# Editing a nanobody against an Actinomycetes carrier domain

The target was a carrier domain-containing protein from Actinomycetes.

Target sequence: MNTVDEFVELVSDELGLPLAPDDLRLTFDQLPGWNSVQLLTLMVALERSTARRVRMTDVLTATSLYEIYALVSDSEAAPLPRRAER

Starting nanobody, numbered sequentially along the chain: QVQLVESGGGLVQAGGSLRLSCAASGRISSNTVLAWFRRAPGKEREFVAAIVAGDGSTYYTDSVKGRFTISRDHAKNTVSLQMNSLRPEDTAVYYCAALYTEPGTSRFKVSWGQGTRVTVSA

This is the structural model for those sequences.
Amino acid sequence: MNTVDEFVELVSDELGLPLAPDDLRLTFDQLPGWNSVQLLTLMVALERSTARRVRMTDVLTATSLYEIYALVSDSEAAPLPRRAER
Amino acid sequence: QVQLVESGGGLVQAGGSLRLSCAASGRISSNTVLAWFRRAPGKEREFVAAIVAGDGSTYYTDSVKGRFTISRDHAKNTVSLQMNSLRPEDTAVYYCAALYTEPGTSRFKVSWGQGTRVTVSA
């Protein structure tokens, strides 16, 4: 299951950023600490957790974390791994 | 703005090696990510490897780990991909990419090279 809370937890843990669900709708220029390294780290985590069903070039065009969440949710992807699988 | 030119592609037999190079021009900040993607026939472009310009941290997709090595030459402002133990499944057009934030904004950008073709024959 790909709930918002599960996505926020995955991203927060992978990136080491304190995120809340409300932060997902911020554009990346409004999100403190966000840069290309964080996007790369998330891409790598998503490649594993979604079994390559999400197109990485679509991830690169996103302007917010919510857009990335929508890509993951729409892919019929396997459920995002919970933090225990890290 | 970063501009990228790839070289080093070619035809090689399975088990062989190739080294790809990407010359980067323009300003490279410490948060810039330099990466290789590839597009196999009939497939979407996929991530292969990346290096963070500032600290040299590297990342690899699982299928190339242990076979491919990404590295950067600061003096020449180039990024290279050493590809060993090549398999026919590695056949693709390989693209160099730069992931960065434009100066004066927080907007994320990707610059792509034109691609270099790698063919691995059985």
């Amino acid at each position: 299951m790909n709930t918002v809370d599960e996505f926020v937890e995955l991203v927060s843990d992978e990136l080491g950023l304190p995120l809340a669900p409300d932060d997902l709708r911020l554009t990346f220029d409004q999100l403190p600490g966000w840069n290309s390294v964080q996007l790369l780290t998330l891409m790598v985590a998503l490649e594993r957790s979604t079994a390559r069903r999400v197109r990485m070039t679509d991830v690169l065009t996103a302007t917010s974390l919510y857009e990335i969440y929508a890509l993951v949710s729409d892919s019929e992807a396997a459920p995002l791994p919970r933090r225990a699988e890290r | 703005q970063v501009q990228l030119v790839e070289s080093g592609g070619g035809l090689v037999q399975a088990g062989g090696s190739l080294r790809l190079s990407c010359a980067a021009s323009g300003r490279i900040s410490s948060n810039t990510v330099l990466a290789w993607f590839r597009r196999a026939p009939g497939k979407e472009r996929e991530f292969v490897a990346a290096i963070v310009a500032g600290d040299g941290s590297t990342y690899y997709t699982d299928s190339v780990k242990g076979r491919f090595t990404i590295s950067r030459d600061h003096a020449k402002n180039t990024v290279s991909l050493q590809m060993n133990s090549l398999r026919p499944e590695d056949t693709a057009v390989y693209y160099c990419a730069a992931l960065y934030t434009e100066p004066g904004t927080s907007r994320f950008k990707v610059s792509w090279g034109q691609g270099t073709r790698v063919t691995v024959s059985a």

Every structure and binding outcome here was computed rather than measured.

## 1. L99H and F108W

The first variant carried two edits in the binder's CDR3 loop. Leu99 had rested against target Leu60 and made a backbone hydrogen bond to target Ser36, while Phe108 had touched target Ser36 and Leu39. With this pair, predicted binding suffered, and the starting design remained the current lead.

The variant could not be placed reliably on the target. A polar histidine or a bulkier tryptophan may have fitted poorly beside the target's leucines, but their effects could not be separated.

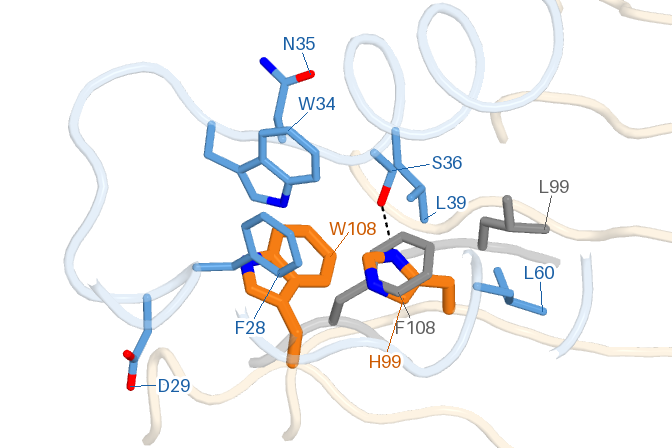
L99H and F108W near target Ser36, Leu39 and Leu60, with old side chains in gray, new ones in orange and target residues in blue. Each close-up shows one of several predicted models, with close polar atoms joined by dashes; some don't hold up in repeat predictions, and the text doesn't count them.

## 2. T105S

Binder Thr105, in CDR3, had no consistent contact with the target. Computed against the current lead, T105S came out flat for binding and was not kept.

Ser105 only grazed target Asp29. Elsewhere, binder Arg45 and Trp112 lost contact with target Thr57 and Leu60, respectively, at no evident cost.

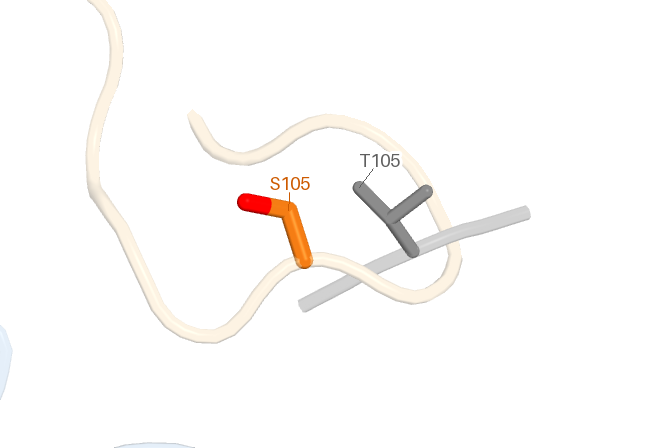
T105S, with the old binder laid onto the new pose and no target residue near enough to draw.

## 3. S106T

Next along the binder, Ser106 lay against target Asp29. Once S106T was introduced, the predicted interaction persisted at about the same strength, so serine stayed.

Thr106 met the same aspartate. It retained a hydroxyl, and its extra methyl group apparently found little to do.

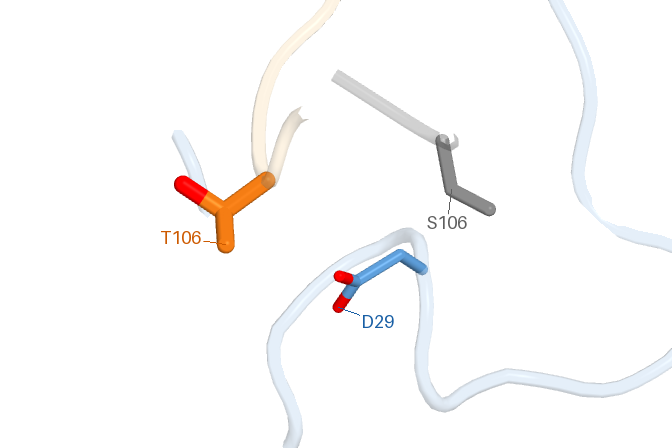
S106T beside target Asp29, with the old binder laid onto the new pose.

## 4. Y59F

In the binder's CDR2, Tyr59 leaned on Leu40 in a target helix. After Y59F, the binder was predicted to hold on about as tightly as the current lead, and the edit was set aside.

Phe59 preserved the contact, which suggested that the ring did the packing and the hydroxyl was dispensable.

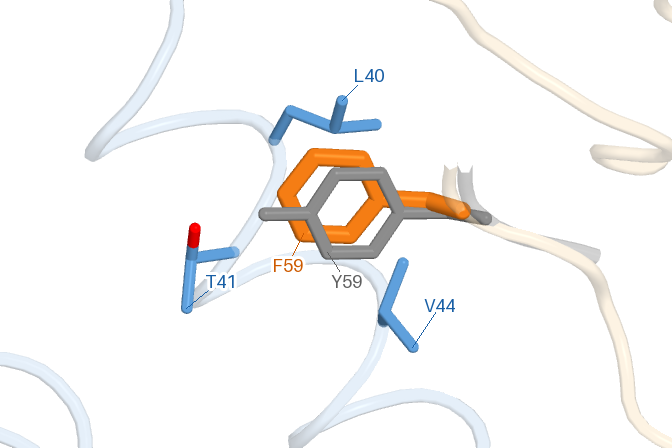
Y59F with target Leu40, Thr41 and Val44.

## 5. N31S

Binder Asn31, in CDR1, touched Asn35 in a target loop. The predicted consequence of N31S was preserved binding, and the current lead stood.

Ser31 still reached that asparagine, so either small polar side chain seemed adequate.

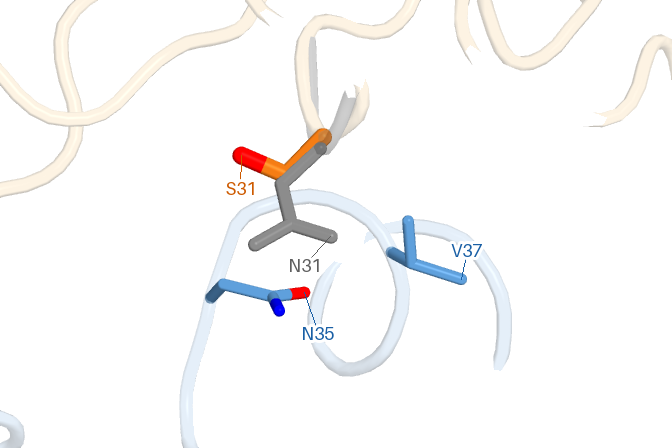
N31S with target Asn35 and Val37.

## 6. L99S

This edit replaced binder Leu99, the neighbor of target Leu60 and Ser36, with serine. Modelled against the target, the variant showed a large loss in affinity and was dropped.

No dependable bound arrangement emerged. Serine could in principle still make the backbone hydrogen bond, so the likelier cause was the loss of a nonpolar side chain long enough to cover target Leu60.

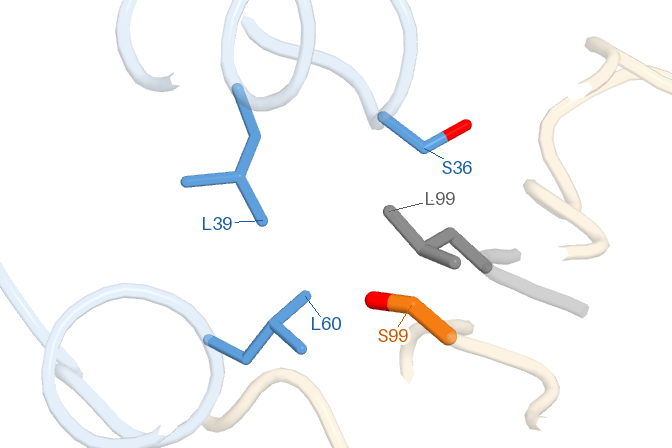
L99S with target Ser36, Leu39 and Leu60.

## 7. Y59N and L99Q

Binder Tyr59 and Leu99 had contacted target Leu40 and Leu60, respectively. When Y59N and L99Q were made together, predicted binding suffered, and neither was kept.

The binder's position became uncertain. Both edits offered polar amides to leucines, and burying an amide without a hydrogen-bond partner is generally costly. Either edit, or both, could have been responsible.

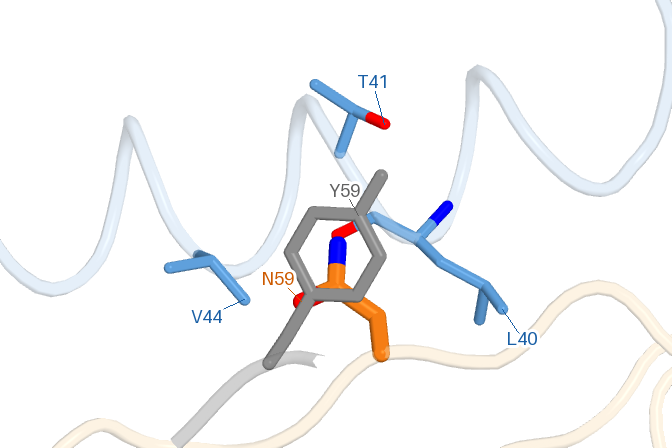
Y59N with target Leu40, Thr41 and Val44.

## 8. V33Y

Binder Val33, in CDR1, sat against the target's helical Ser36, Val37 and Leu40. Compared with the current lead, V33Y was computed to be strongly negative for binding and was discarded.

There was no trustworthy structure from which to read new contacts. Tyrosine is much larger than valine, and it probably lacked room so close to the helix.

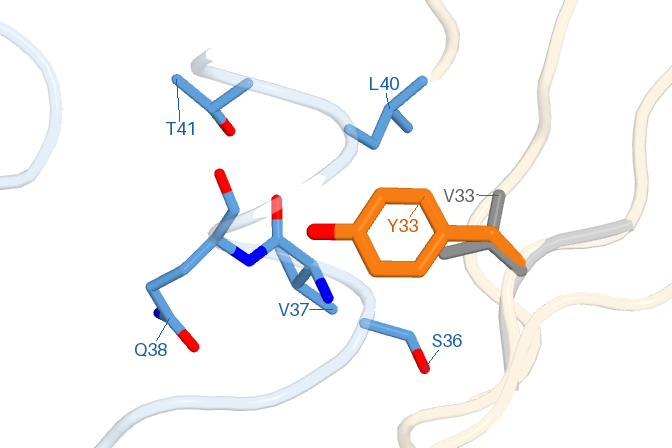
V33Y laid onto the earlier design's pose, with target Ser36, Val37, Gln38, Leu40 and Thr41.

## 9. Y100N

Binder Tyr100, in CDR3, made only glancing contact with target Ser36. With Y100N in place, the modelled interaction was about as strong as before, and tyrosine was retained.

Asn100 likewise brushed the serine, implying that the ring contributed little. Binder Thr101 gained a hydrogen bond to target Ser36, but this brought no overall benefit.

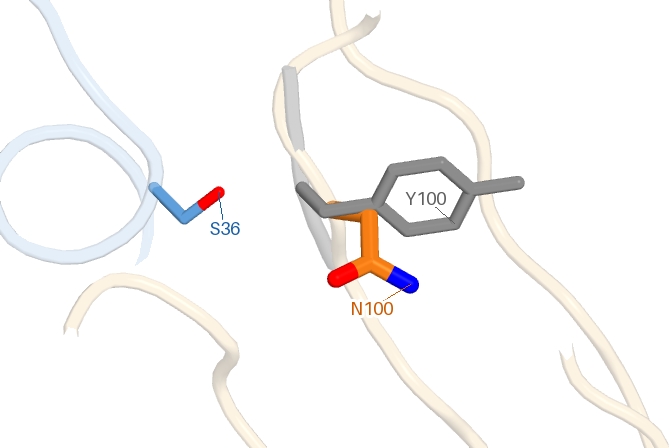
Y100N beside target Ser36.

## 10. T101D

In the current lead, CDR3 residue Thr101 scarcely reached target Ser36. After T101D, the binder was predicted to hold the target more tightly, and this variant became the current lead.

Asp101 settled against target Asn35 and hydrogen-bonded with target Ser36 through both backbone and side-chain groups, although binder Trp112 lost contact with target Leu60. That serine lies at the start of a helix, where exposed backbone NH groups generally welcome a carboxylate. This pairing plausibly explained the gain.

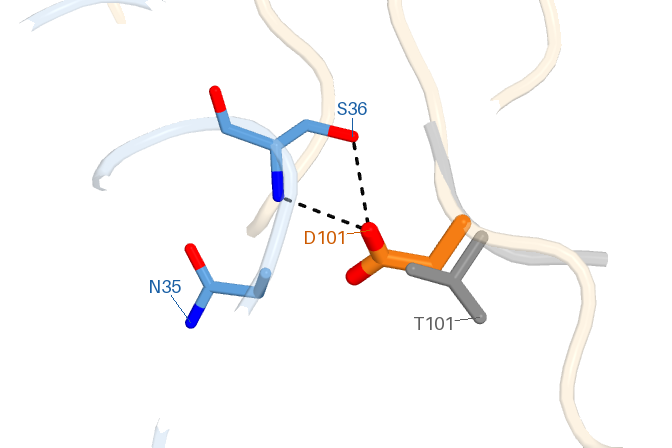
T101D with target Asn35 and Ser36.

## 11. A50V

Binder Ala50, in CDR2, touched target Leu40. The computed consequence of A50V was greatly weakened binding, so alanine stayed.

The variant had no convincing placement on the target. Valine is nonpolar and might seem a natural partner for leucine, but binder Val33 and Tyr59 also bordered that residue. There was probably no space for a branched side chain.

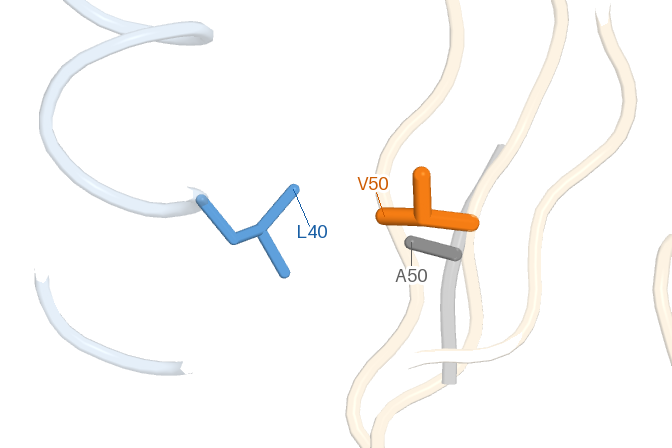
A50V beside target Leu40.

## 12. L99I

Binder Leu99 now lay against target Ser36 and Leu60. Assessed against the target, L99I showed essentially no change in predicted affinity and was not adopted.

Ile99 kept the leucine contact but not the serine one. Hydrogen bonds from binder Thr61 to target Arg52 and from binder Tyr100 to target Ser36 also disappeared, as did the contact of binder Trp112 with target Thr57. Unlike serine, isoleucine presumably supplied enough nonpolar bulk.

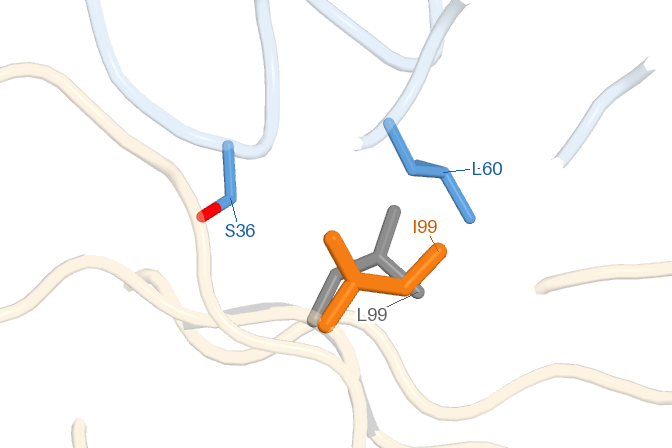
L99I with target Ser36 and Leu60.

## 13. G104N

Binder Gly104, in CDR3, had no regular partner on the target. In the case of G104N, predicted binding was unaffected, and glycine remained.

Asn104 found no partner either, suggesting that it faced solvent. The backbone hydrogen bond from binder Tyr100 to target Ser36 was lost without apparent penalty.

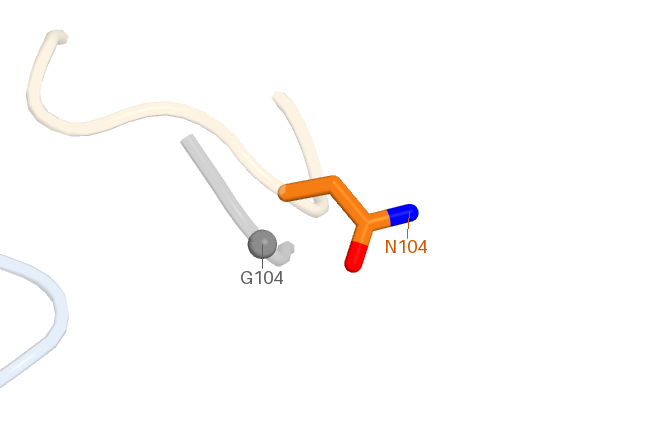
G104N, with no target residue close enough to draw.

## 14. T105S and S106L

Binder Thr105 skimmed target Asp29, while binder Ser106 now rested on target Thr27. Computed against the current lead, T105S with S106L was flat for binding, and the pair was not carried forward.

Ser105 and Leu106 kept those same partners, and binder Tyr100 again lost its backbone bond to target Ser36. The larger leucine seemed to find no useful extra surface.

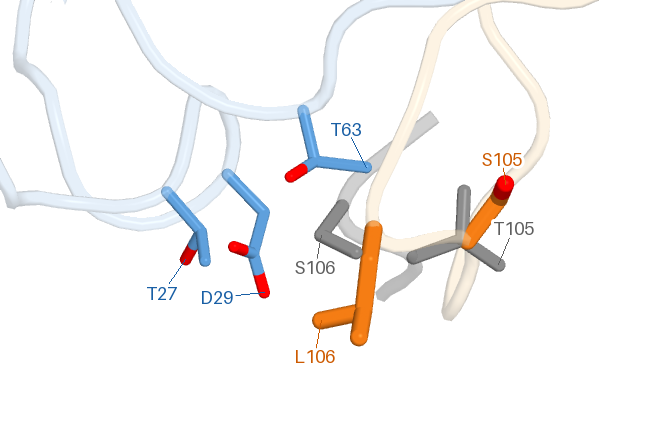
T105S and S106L with target Thr27, Asp29 and Thr63.

## 15. L99I and R107N

In the binder's CDR3, Leu99 contacted target Ser36 and Leu60, and Arg107 contacted target Thr63. Once L99I and R107N were introduced, the predicted interaction remained about as strong, leaving the current lead in place.

Ile99 still met target Leu60, whereas Asn107 hardly reached target Thr63. Keeping the nonpolar contact may have mattered more than loosening the other.

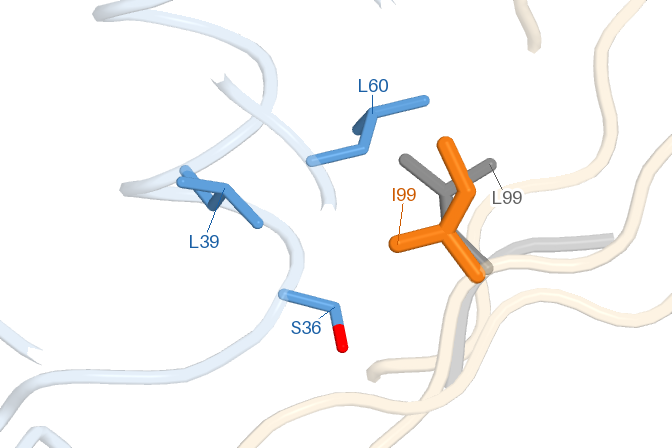
L99I with target Ser36, Leu39 and Leu60.

## 16. R107N

This variant changed only binder Arg107, which lay against target Thr63. After R107N, the binder was expected to grip about as tightly as the current lead, and arginine was kept.

Here Asn107 maintained the threonine contact. Neither arginine's length nor its charge appeared essential in this setting.

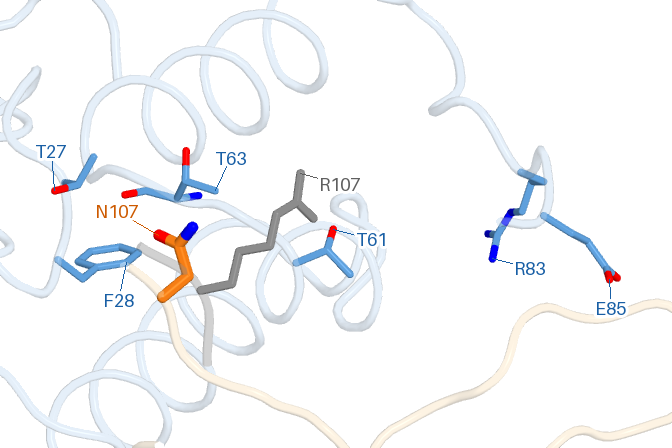
R107N with target residues including Thr27, Phe28, Thr61 and Thr63.

## 17. S106L and F108Q

Binder Ser106 touched target Thr27, and binder Phe108 sat among target Phe28, Asn35, Ser36 and Leu39. The predicted consequence of S106L with F108Q was strengthened binding, and both edits joined T101D in the current lead.

Leu106 spanned target Thr27 and Thr63. Gln108 stayed against target Ser36 and Leu39 and added a hydrogen bond to target Trp34. Binder Arg107 also gained contact with target Thr61, and binder Trp112 returned to target Leu60.

Glutamine may have suited this partly polar site because it can both pack and hydrogen-bond. The flat result for S106L alongside T105S hinted at a role for F108Q, but F108Q was never tried alone, so the gain belonged to the pair.

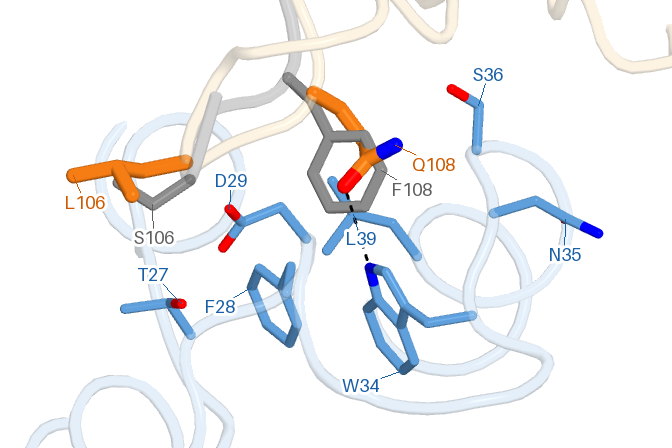
S106L and F108Q with target residues including Thr27, Trp34, Ser36 and Leu39.

## 18. L99I

In the current lead, binder Leu99 now packed only against target Leu60. Modelled in this background, L99I gave a gain in affinity and was carried forward.

Ile99 had the same partner, but other binder residues shifted. Asn31 gained target Val37, Gln108 gained target Asn35, Leu106 traded target Thr27 and Thr63 for Asp29, and Arg107 left target Thr61. These exchanges did not clearly explain the gain. Isoleucine branches closer to the backbone, which may have suited the edited loop. An edit that had been neutral earlier evidently depended on its neighbors.

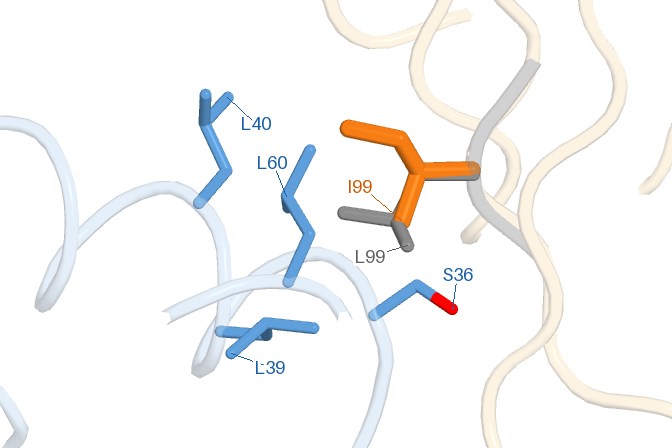
L99I with target Ser36, Leu39, Leu40 and Leu60.

## 19. T105S and L106I

Binder Thr105 lightly brushed target Asp29, and binder Leu106 rested against it. With T105S and L106I together, predicted binding improved, and both were kept.

Ser105 remained marginal, while Ile106 contacted target Thr27, Asp29 and Thr63 and formed a backbone-to-backbone hydrogen bond with target Phe28. Binder Arg107 gained contact with target Thr63 and a hydrogen bond to the backbone of target Thr61. Binder Gln108 gained a hydrogen bond to target Ser36 but left target Asn35, and binder Asn31 left target Val37.

Isoleucine's preference for an extended backbone may have aligned the loop with the target. T105S had been neutral before, but its contribution here could not be excluded.

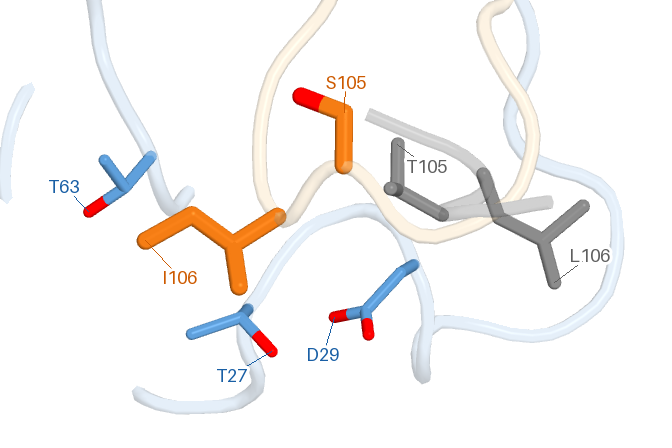
T105S and L106I with target Thr27, Asp29 and Thr63, the old binder laid onto the new pose.

## The final design and what the target favored

The last variant was the best overall, with far better predicted binding than the start. It carried L99I, T101D, T105S, S106I and F108Q, all in CDR3.

Final sequence: QVQLVESGGGLVQAGGSLRLSCAASGRISSNTVLAWFRRAPGKEREFVAAIVAGDGSTYYTDSVKGRFTISRDHAKNTVSLQMNSLRPEDTAVYYCAAIYDEPGSIRQKVSWGQGTRVTVSA

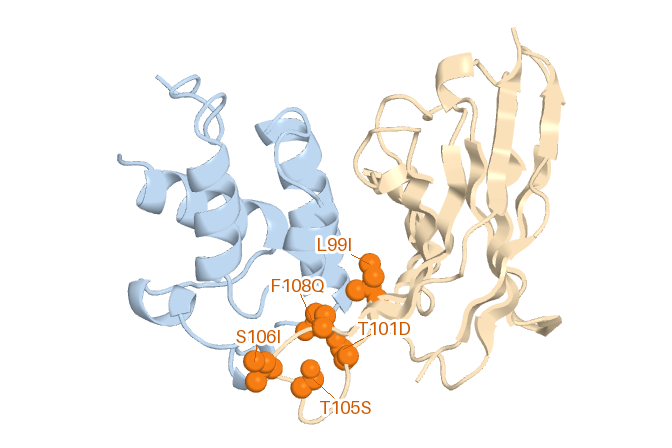
The final complex, with the target in pale blue, the binder in pale orange and side chains that differ from the start as orange spheres.

The predictions favored close nonpolar cover for the target's helices. Binder Val33, Ala50, Val52 and Tyr59 gathered around target Val37 and Leu40, binder Phe37 and Phe47 met target Met43, and binder Phe37, Ile99, Val110 and Trp112 surrounded target Leu60. Binder Glu44, Glu46 and Asp62 formed salt bridges with target Arg55, Arg52 and Arg48, respectively, though no edit tested these.

On the binder, the preferred choices were compact residues at 33 and 50, either tyrosine or phenylalanine at 59, and a branched nonpolar residue at 99, with isoleucine ahead once 106 and 108 had changed. Toward the target's more polar loops and helix start, the predictions favored aspartate at 101 and, as parts of paired edits, isoleucine at 106 and glutamine at 108. Positions 31, 100, 104, 105 and 107 tolerated the replacements tried. What the predictions most clearly advised against was added bulk at 33 or 50 and a polar side chain at 99.